# Changing a nanobody against a BrnT family toxin

The target was a bacterial BrnT family toxin.

Target sequence: MVKQHWIDHAIFKWDEAKAESNRRKHGVGFEQAVSAFDDPCALVRYDAAHSQEEDRFHLLGMVGTTLVLLVVFTEQDVIRIISARKATRQEVRYYERHR

Starting nanobody (the binder), numbered sequentially along its chain: QVQLVESGGGLVQAGGSLRLSCAASGAGVALGAVTWFRQAPGKEREFVAAVNVILGRTTYLPSVKGRFTISRDNAKNTVYLQMSSLKPEDTAVYYCGGGDRLGIDVNGDYDYWGQGTQVTVSS

This is the structural model for those sequences.
């Protein structure tokens, strides 16, 4: 059976200066953070505290088989990555409970 | 807690069109996937169409592919099911389900469900 393929893939963008700062601070590349969006078990939350000028979201998602990231992003026409870091131990436990 | 409300159902002649809406509300609303199911009298609930509301990825039941289109309006926290070329066998109660995981679940393992909207297609 031939799977129907969507042509309109999600587009990811970011500020390169923020990506460099994030890599220094957290040891996580934004290219790595994009991979977390392919995790079907990734959890999405609205960040009400930081959604005053634009809506912000958190993604808690796995990269590969062992690394869970917390990714902060906005979504309008494209997904704009704001920051990414390794999940805390509590966040990993939360992710595993809802897997 | 997220609440889902379906609307847009009704009676339509074969070959006609309807647009269903699944509106999401509640504190901290963010859904990863929204899925439409339908259930006709005496039949099992059936997957119809789904969308990953963050990435826009979609999946369709083969028998509705090309006739139904699922879409999203994130500003309104609403997912639509545009139904065209309707047939009497599309008659069912249509439900939307959703959860905060990005993955589409064709078996309907979701935490949030609407109460359903009736679609009736006459010959």
């Amino acid at each position: 059976m031939v799977k129907q393929h969507w042509i309109d893939h999600a587009i990811f963008k970011w500020d390169e200066a923020k990506a460099e700062s994030n890599r220094r601070k957290h040891g996580v590349g934004f290219e790595q953070a994009v991979s977390a969006f392919d995790d079907p078990c990734a959890l999405v939350r609205y960040d009400a505290a930081h959604s005053q000028e634009e809506d912000r979201f958190h993604l808690l998602g796995m990269v590969g088989t062992t690394l869970v990231l917390l990714v902060v992003f906005t979504e309008q026409d494209v997904i704009r990555i704001i920051s990414a870091r390794k999940a805390t131990r509590q966040e990993v436990r939360y992710y595993e409970r809802h897997r | 807690q997220v609440q889902l409300v379906e609307s847009g159902g009704g009676l339509v002649q074969a070959g006609g069109s309807l647009r269903l809406s699944c509106a999401a509300s509640g504190a901290g609303v963010a859904l990863g996937a929204v899925t439409w199911f339908r259930q006709a009298p005496g039949k099992e609930r059936e997957f119809v169409a789904a969308v990953n509301v963050i990435l826009g990825r979609t999946t369709y039941l083969p028998s509705v592919k090309g006739r139904f289109t699922i879409s999203r309006d994130n500003a309104k926290n609403t997912v639509y099911l545009q139904m065209s070329s309707l047939k009497p066998e599309d008659t069912a109660v249509y439900y939307c389900g959703g959860g905060d995981r990005l993955g589409i679940d064709v078996n309907g393992d979701y935490d949030y469900w609407g109460q359903g909207t009736q679609v009736t297609v006459s010959s």

All structures and binding effects described here were computed, not measured in a laboratory.

## Step 1: G28V and L102P

With G28V and L102P, computed binding went down sharply from the starting design, the first reference. The binder's CDR1 Gly28 had only grazed target Tyr46, but its CDR3 Leu102 had packed against target Phe37, Ala42, Val44 and Leu59 and formed a backbone hydrogen bond with Ala42. The variant had no reliable pose. Proline lacks a backbone NH and may have disrupted that pairing.

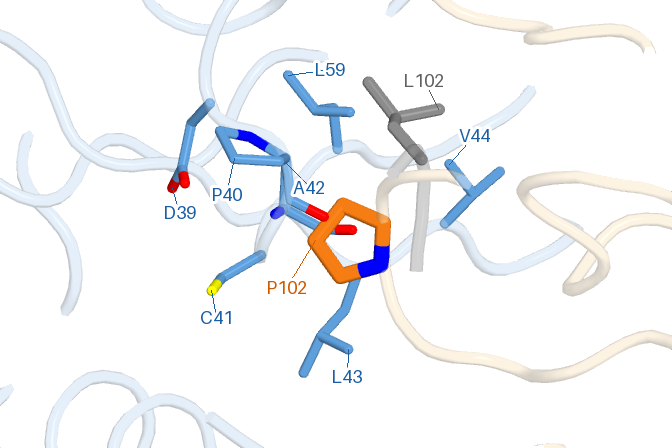
L102P overlaid on the earlier pose near target Ala42, Val44 and Leu59, with the old side chain gray, the new one orange and target residues blue. Here and below, any dashes link polar atoms that lie close in one sampled model; a bond that most other predictions lack is treated as absent in the text.

## Step 2: V29T and T58I

The changes V29T in CDR1 and T58I in CDR2 sent computed binding down. Neither position touched the target consistently, before or after. However, binder Ile54 lost its packing against target Phe37, suggesting an indirect effect on loop shape.

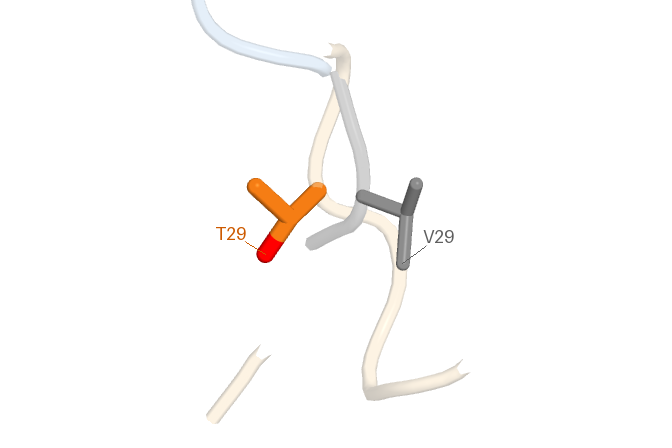
V29T, with no target residue close enough to draw.

## Step 3: I54T and L102R

Computed binding went far down with I54T and L102R. The binder's CDR2 Ile54 had rested on target Phe37, Val44 and Phe73, a hydrophobic surface partly shared with binder Leu102. No dependable pose remained. Polar threonine and charged arginine probably suited this surface poorly.

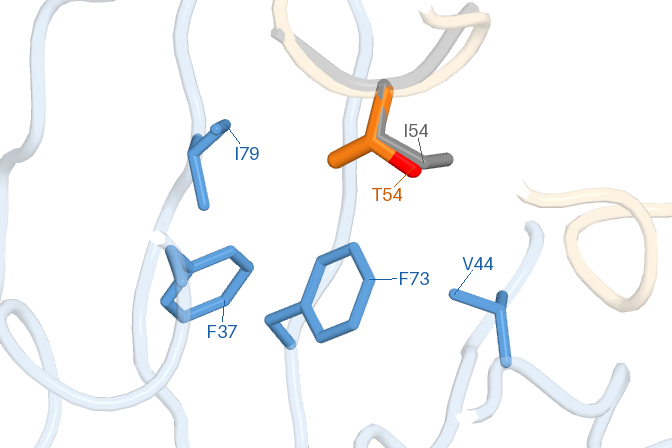
I54T overlaid on the earlier pose beside target Phe37, Val44, Phe73 and Ile79.

## Step 4: I54L and D100E

After I54L and D100E, computed binding went down. The binder's CDR3 Asp100 had made a backbone hydrogen bond with target Val44, and both packing and a salt bridge with target Arg45. Although the changes preserved hydrophobicity at 54 and charge at 100, the pose became uncertain. Branching or side-chain length may therefore have mattered.

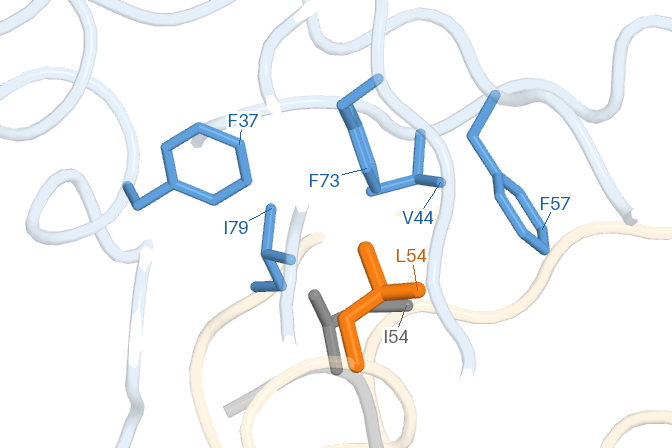
I54L beside target Phe37, Val44 and Phe73.

## Step 5: I54L and L55K

Pairing I54L with L55K took computed binding down, and the model could not place the variant reliably. Binder Ile54 and Leu55 had both leaned on Phe37, in a target helix. Lysine would have brought a charge to that aromatic ring, although the shared I54L could have contributed to both this decline and the previous one.

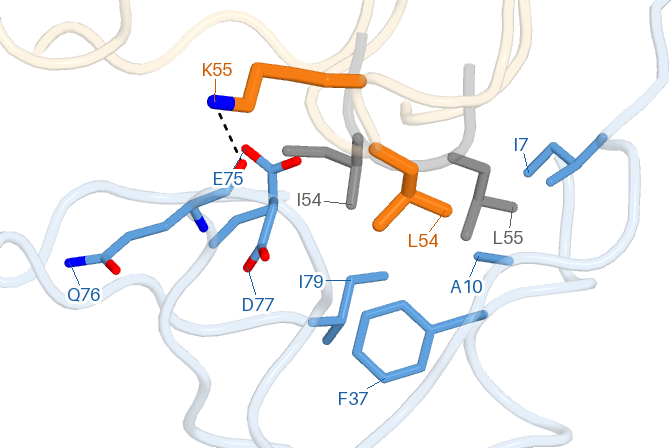
I54L and L55K near target Ile7, Ala10, Phe37 and Ile79.

## Step 6: R101V and G103A

R101V and G103A drove computed binding steeply down. In the binder's CDR3, Arg101 had packed against Cys41 in a target loop, while Gly103 had shared a backbone hydrogen bond with target Pro40. The new pose was unreliable. Valine may have lacked reach, or alanine may have resisted a backbone conformation open to glycine.

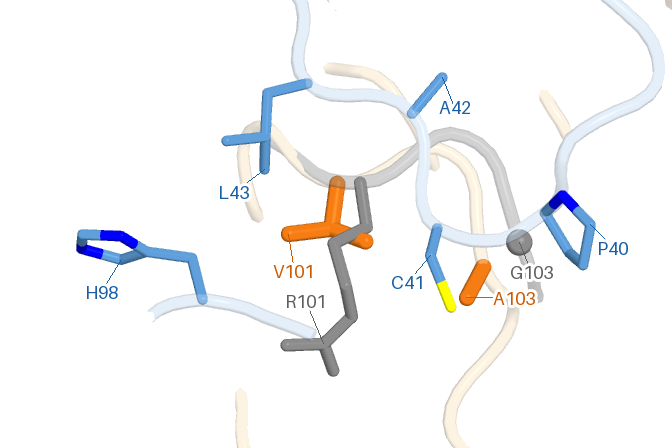
R101V and G103A near target Pro40, Cys41 and Ala42.

## Step 7: D100R and L102M

With D100R and L102M, computed binding went up, and this variant became the reference. Binder Arg100 kept the backbone bond to target Val44 and exchanged the Arg45 contacts for a hydrogen bond to Tyr94, in a target helix. Binder Met102 kept the backbone bond to target Ala42 and the packing on Ala42 and Leu59, but not on Phe37 or Val44.

The salt bridge was thus dispensable in this combination. Arginine's reach or methionine's flexible hydrophobic chain could have supplied the gain.

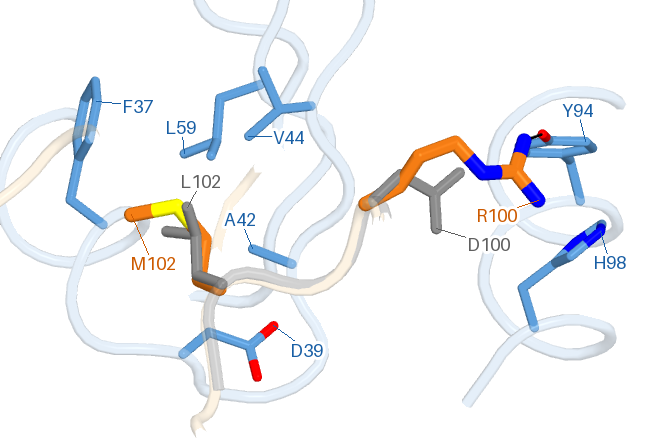
L102M and D100R near target Ala42, Val44, Leu59 and Tyr94.

## Step 8: I54N and L55I

Computed binding went down heavily with I54N and L55I. In the new reference, binder Ile54 lay against target Phe37 and Phe73, and binder Leu55 against target Ile7, Ala10, Phe12 and Phe37. The variant found no convincing pose. Asparagine's amide was probably a poor partner for these rings, and isoleucine's different branching may also have fitted badly.

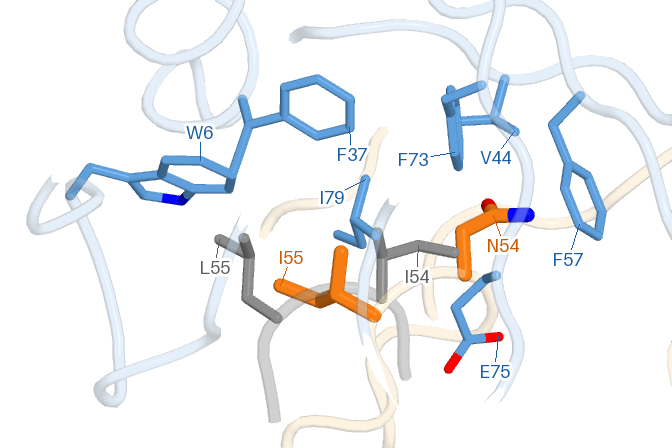
I54N and L55I near target Phe37, Val44 and Phe73.

## Step 9: R100Y and M102L

R100Y with M102L brought computed binding far down. Both binder positions kept their backbone bonds, but Tyr100 made no hydrogen bond to target Tyr94. Leu102 packed on target Phe37 and Ala42, no longer on Leu59. Elsewhere, binder Arg57 gained packing on target Asp8, while binder Ala30 and Ile54 lost target Val44 and Phe37, respectively. Backbone pairing alone apparently could not preserve the fit.

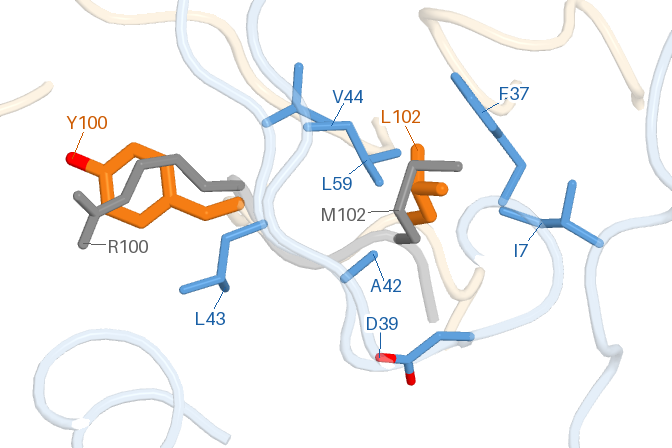
M102L and R100Y near target Phe37, Ala42, Val44 and Leu59.

## Step 10: V53W and R101D

After V53W and R101D, computed binding went down sharply. The binder's CDR2 Val53 had just brushed target Glu75, and binder Arg101 had lain against target Cys41. No trustworthy pose emerged. Tryptophan may have crowded CDR2, while aspartate both shortened the side chain at 101 and reversed its charge.

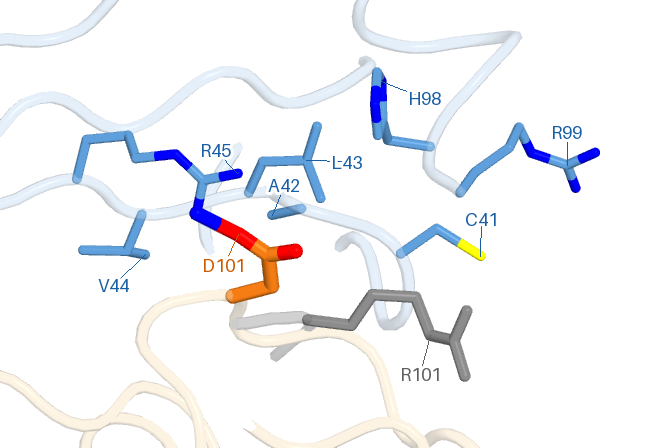
R101D near target Cys41, His98 and Arg99.

## Step 11: L55W and R57H

The CDR2 changes L55W and R57H pushed computed binding far down and left the pose unresolved. Binder Leu55 had occupied the hydrophobic patch around target Phe12 and Phe37, and binder Arg57 had formed salt bridges with target Asp8 and Asp38. Tryptophan was perhaps too large, and histidine, shorter and mostly neutral, was unlikely to sustain those bridges.

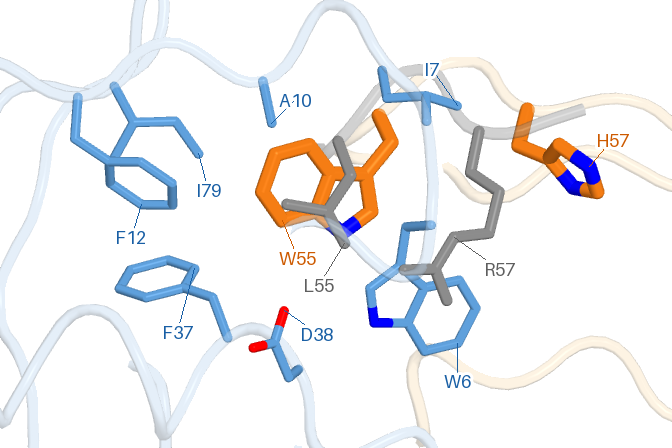
L55W and R57H near target Ile7, Phe12, Phe37 and Asp38.

## Step 12: A30F and I54S

Computed binding went down steeply with A30F and I54S. The binder's CDR1 Ala30 had nestled against target strand residues Val44, Arg45, Tyr46 and Phe57. The variant could not be placed with confidence. Phenylalanine may have overfilled that space, while serine would have removed the hydrophobic bulk that binder Ile54 presented to target Phe37 and Phe73.

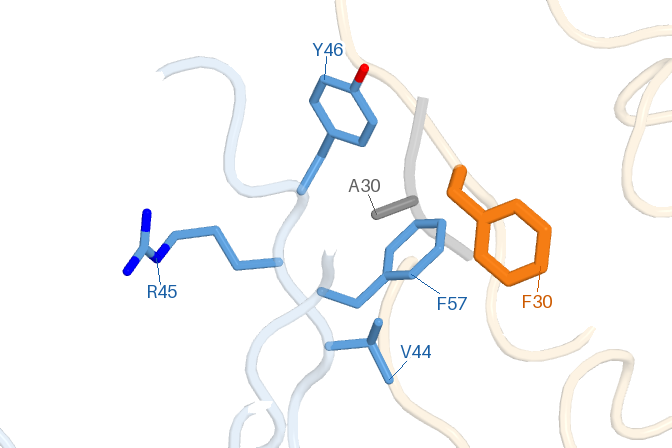
A30F overlaid on the earlier pose beside target Val44, Arg45, Tyr46 and Phe57.

## Step 13: R100N and M102P

With R100N and M102P, computed binding went far down, again without a reliable pose. Asparagine was probably too short to replace binder Arg100's bond to target Tyr94. As in step 1, proline removed the NH at binder position 102, whose backbone had paired with target Ala42.

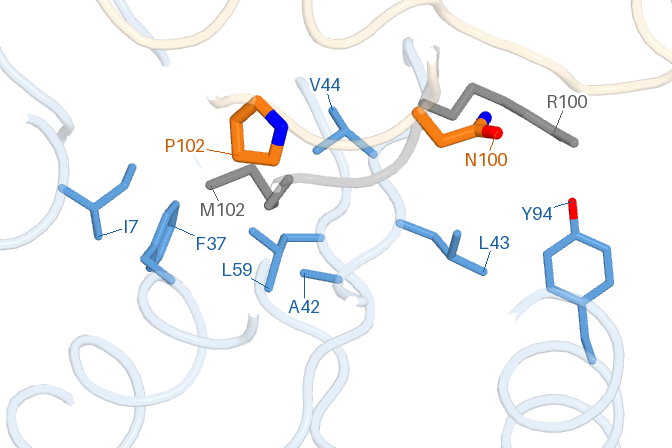
M102P and R100N near target Ala42, Val44, Leu59 and Tyr94.

## Step 14: A30M and R100F

A30M and R100F sent computed binding down by a wide margin. Binder Met30 still packed on target Val44 and Phe57 but lost Arg45 and Tyr46. Binder Phe100 merely skimmed target Ala42, Leu43 and Val44, without the former hydrogen bonds to Val44 and Tyr94. Extra bulk at 30 may have held the binder off the strand, and phenylalanine's side chain offered no hydrogen-bond donor.

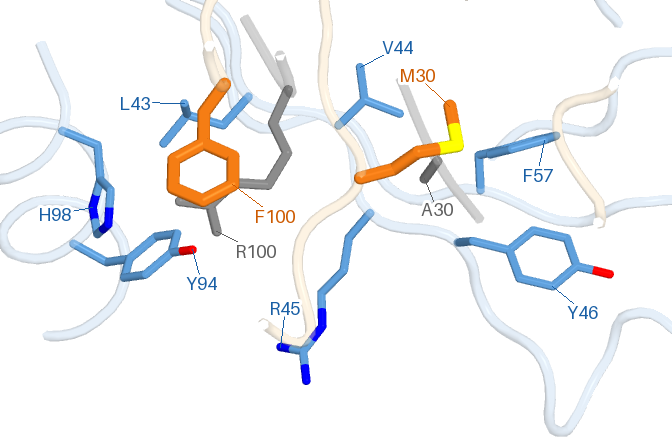
A30M and R100F near target Val44, Arg45, Tyr46, Phe57 and Tyr94.

## Step 15: R101K and D105S

Computed binding went up with R101K and D105S, and both were carried into the reference. Where binder Arg101 had packed on target Cys41, Lys101 packed on target Arg99 and hydrogen-bonded to the backbone of His98 and Arg99. Its ammonium group plausibly suited the carbonyls at the target's C-terminus. Binder position 105, also in CDR3, made no persistent contact with either side chain, but could have contributed indirectly.

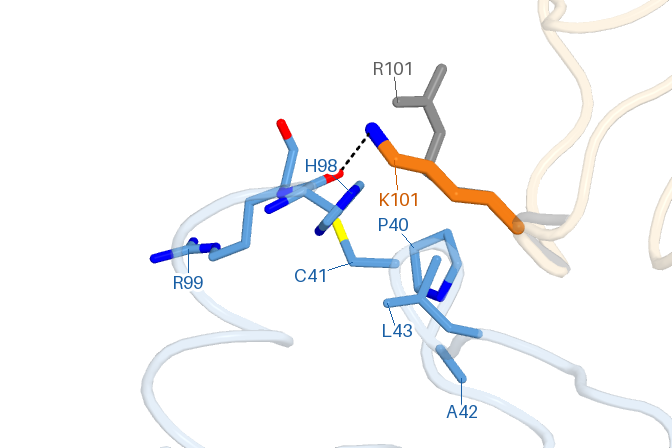
R101K near target Cys41, His98 and Arg99.

## Step 16: A33V and V106R

After A33V in CDR1 and V106R in CDR3, computed binding went up, making this variant the reference. Neither position contacted the target steadily before or after, and binder Lys101 lost its hydrogen bond to the backbone of target Arg99. The contacts did not explain the gain.

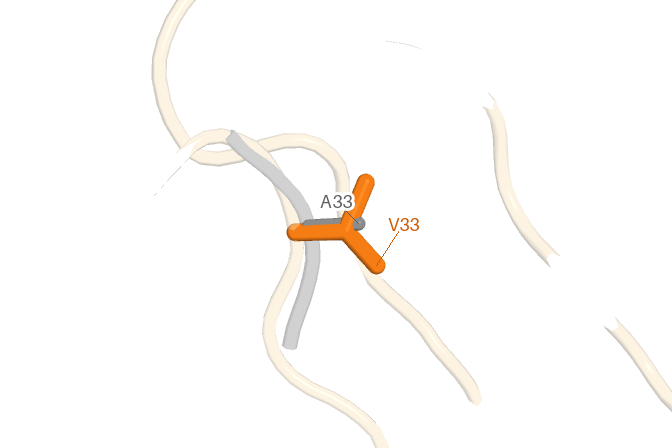
A33V, with no target residue close enough to draw.

## What the predictions favored

The best design came from step 16 and carried A33V, D100R, R101K, L102M, D105S and V106R. Its computed binding was far above that of the start, and its interface was predicted with confidence.

Final sequence: QVQLVESGGGLVQAGGSLRLSCAASGAGVALGVVTWFRQAPGKEREFVAAVNVILGRTTYLPSVKGRFTISRDNAKNTVYLQMSSLKPEDTAVYYCGGGRKMGISRNGDYDYWGQGTQVTVSS

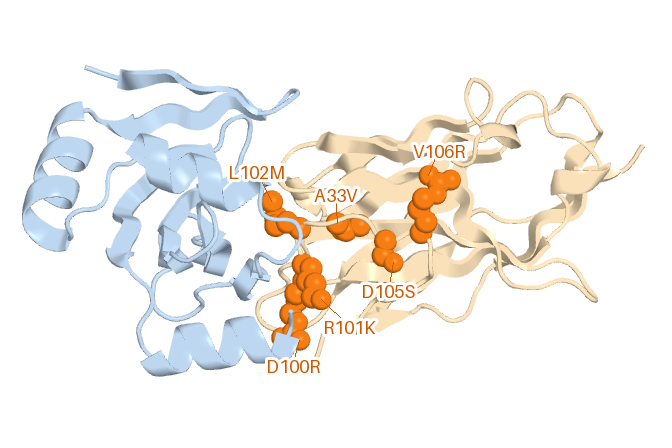
The final complex, with the target pale blue, the binder pale orange and side chains that differ from the start shown as orange spheres.

The predictions favored a CDR3 whose backbone at 100, 102 and 103 paired with target Val44, Ala42 and Pro40. Long, positive side chains suited 100 and 101, with arginine reaching target Tyr94 and lysine reaching the His98 backbone. Position 102 called for a hydrophobic residue, and the final methionine packed on target Phe37, Ala42, Val44 and Leu59.

Around target Phe37, the predictions favored medium-sized aliphatic side chains: binder Ile54 toward Val44, Phe73 and Ile79, and binder Leu55 toward Ala10 and Phe12. Small binder Ala30 fitted against target Arg45, Tyr46 and Phe57. Binder Arg57 supplied positive charge for target Asp8 and Asp38, and framework Asn74, never varied, hydrogen-bonded to target Glu75.

Since changes came in pairs, individual blame remained uncertain. The pattern of predictions nevertheless argued against bulk at 30, polar residues at 54, aromatic rings at 100, valine or aspartate at 101, and proline or arginine at 102. Even conservative replacements at 54 and 55 appeared only in variants whose computed binding went down.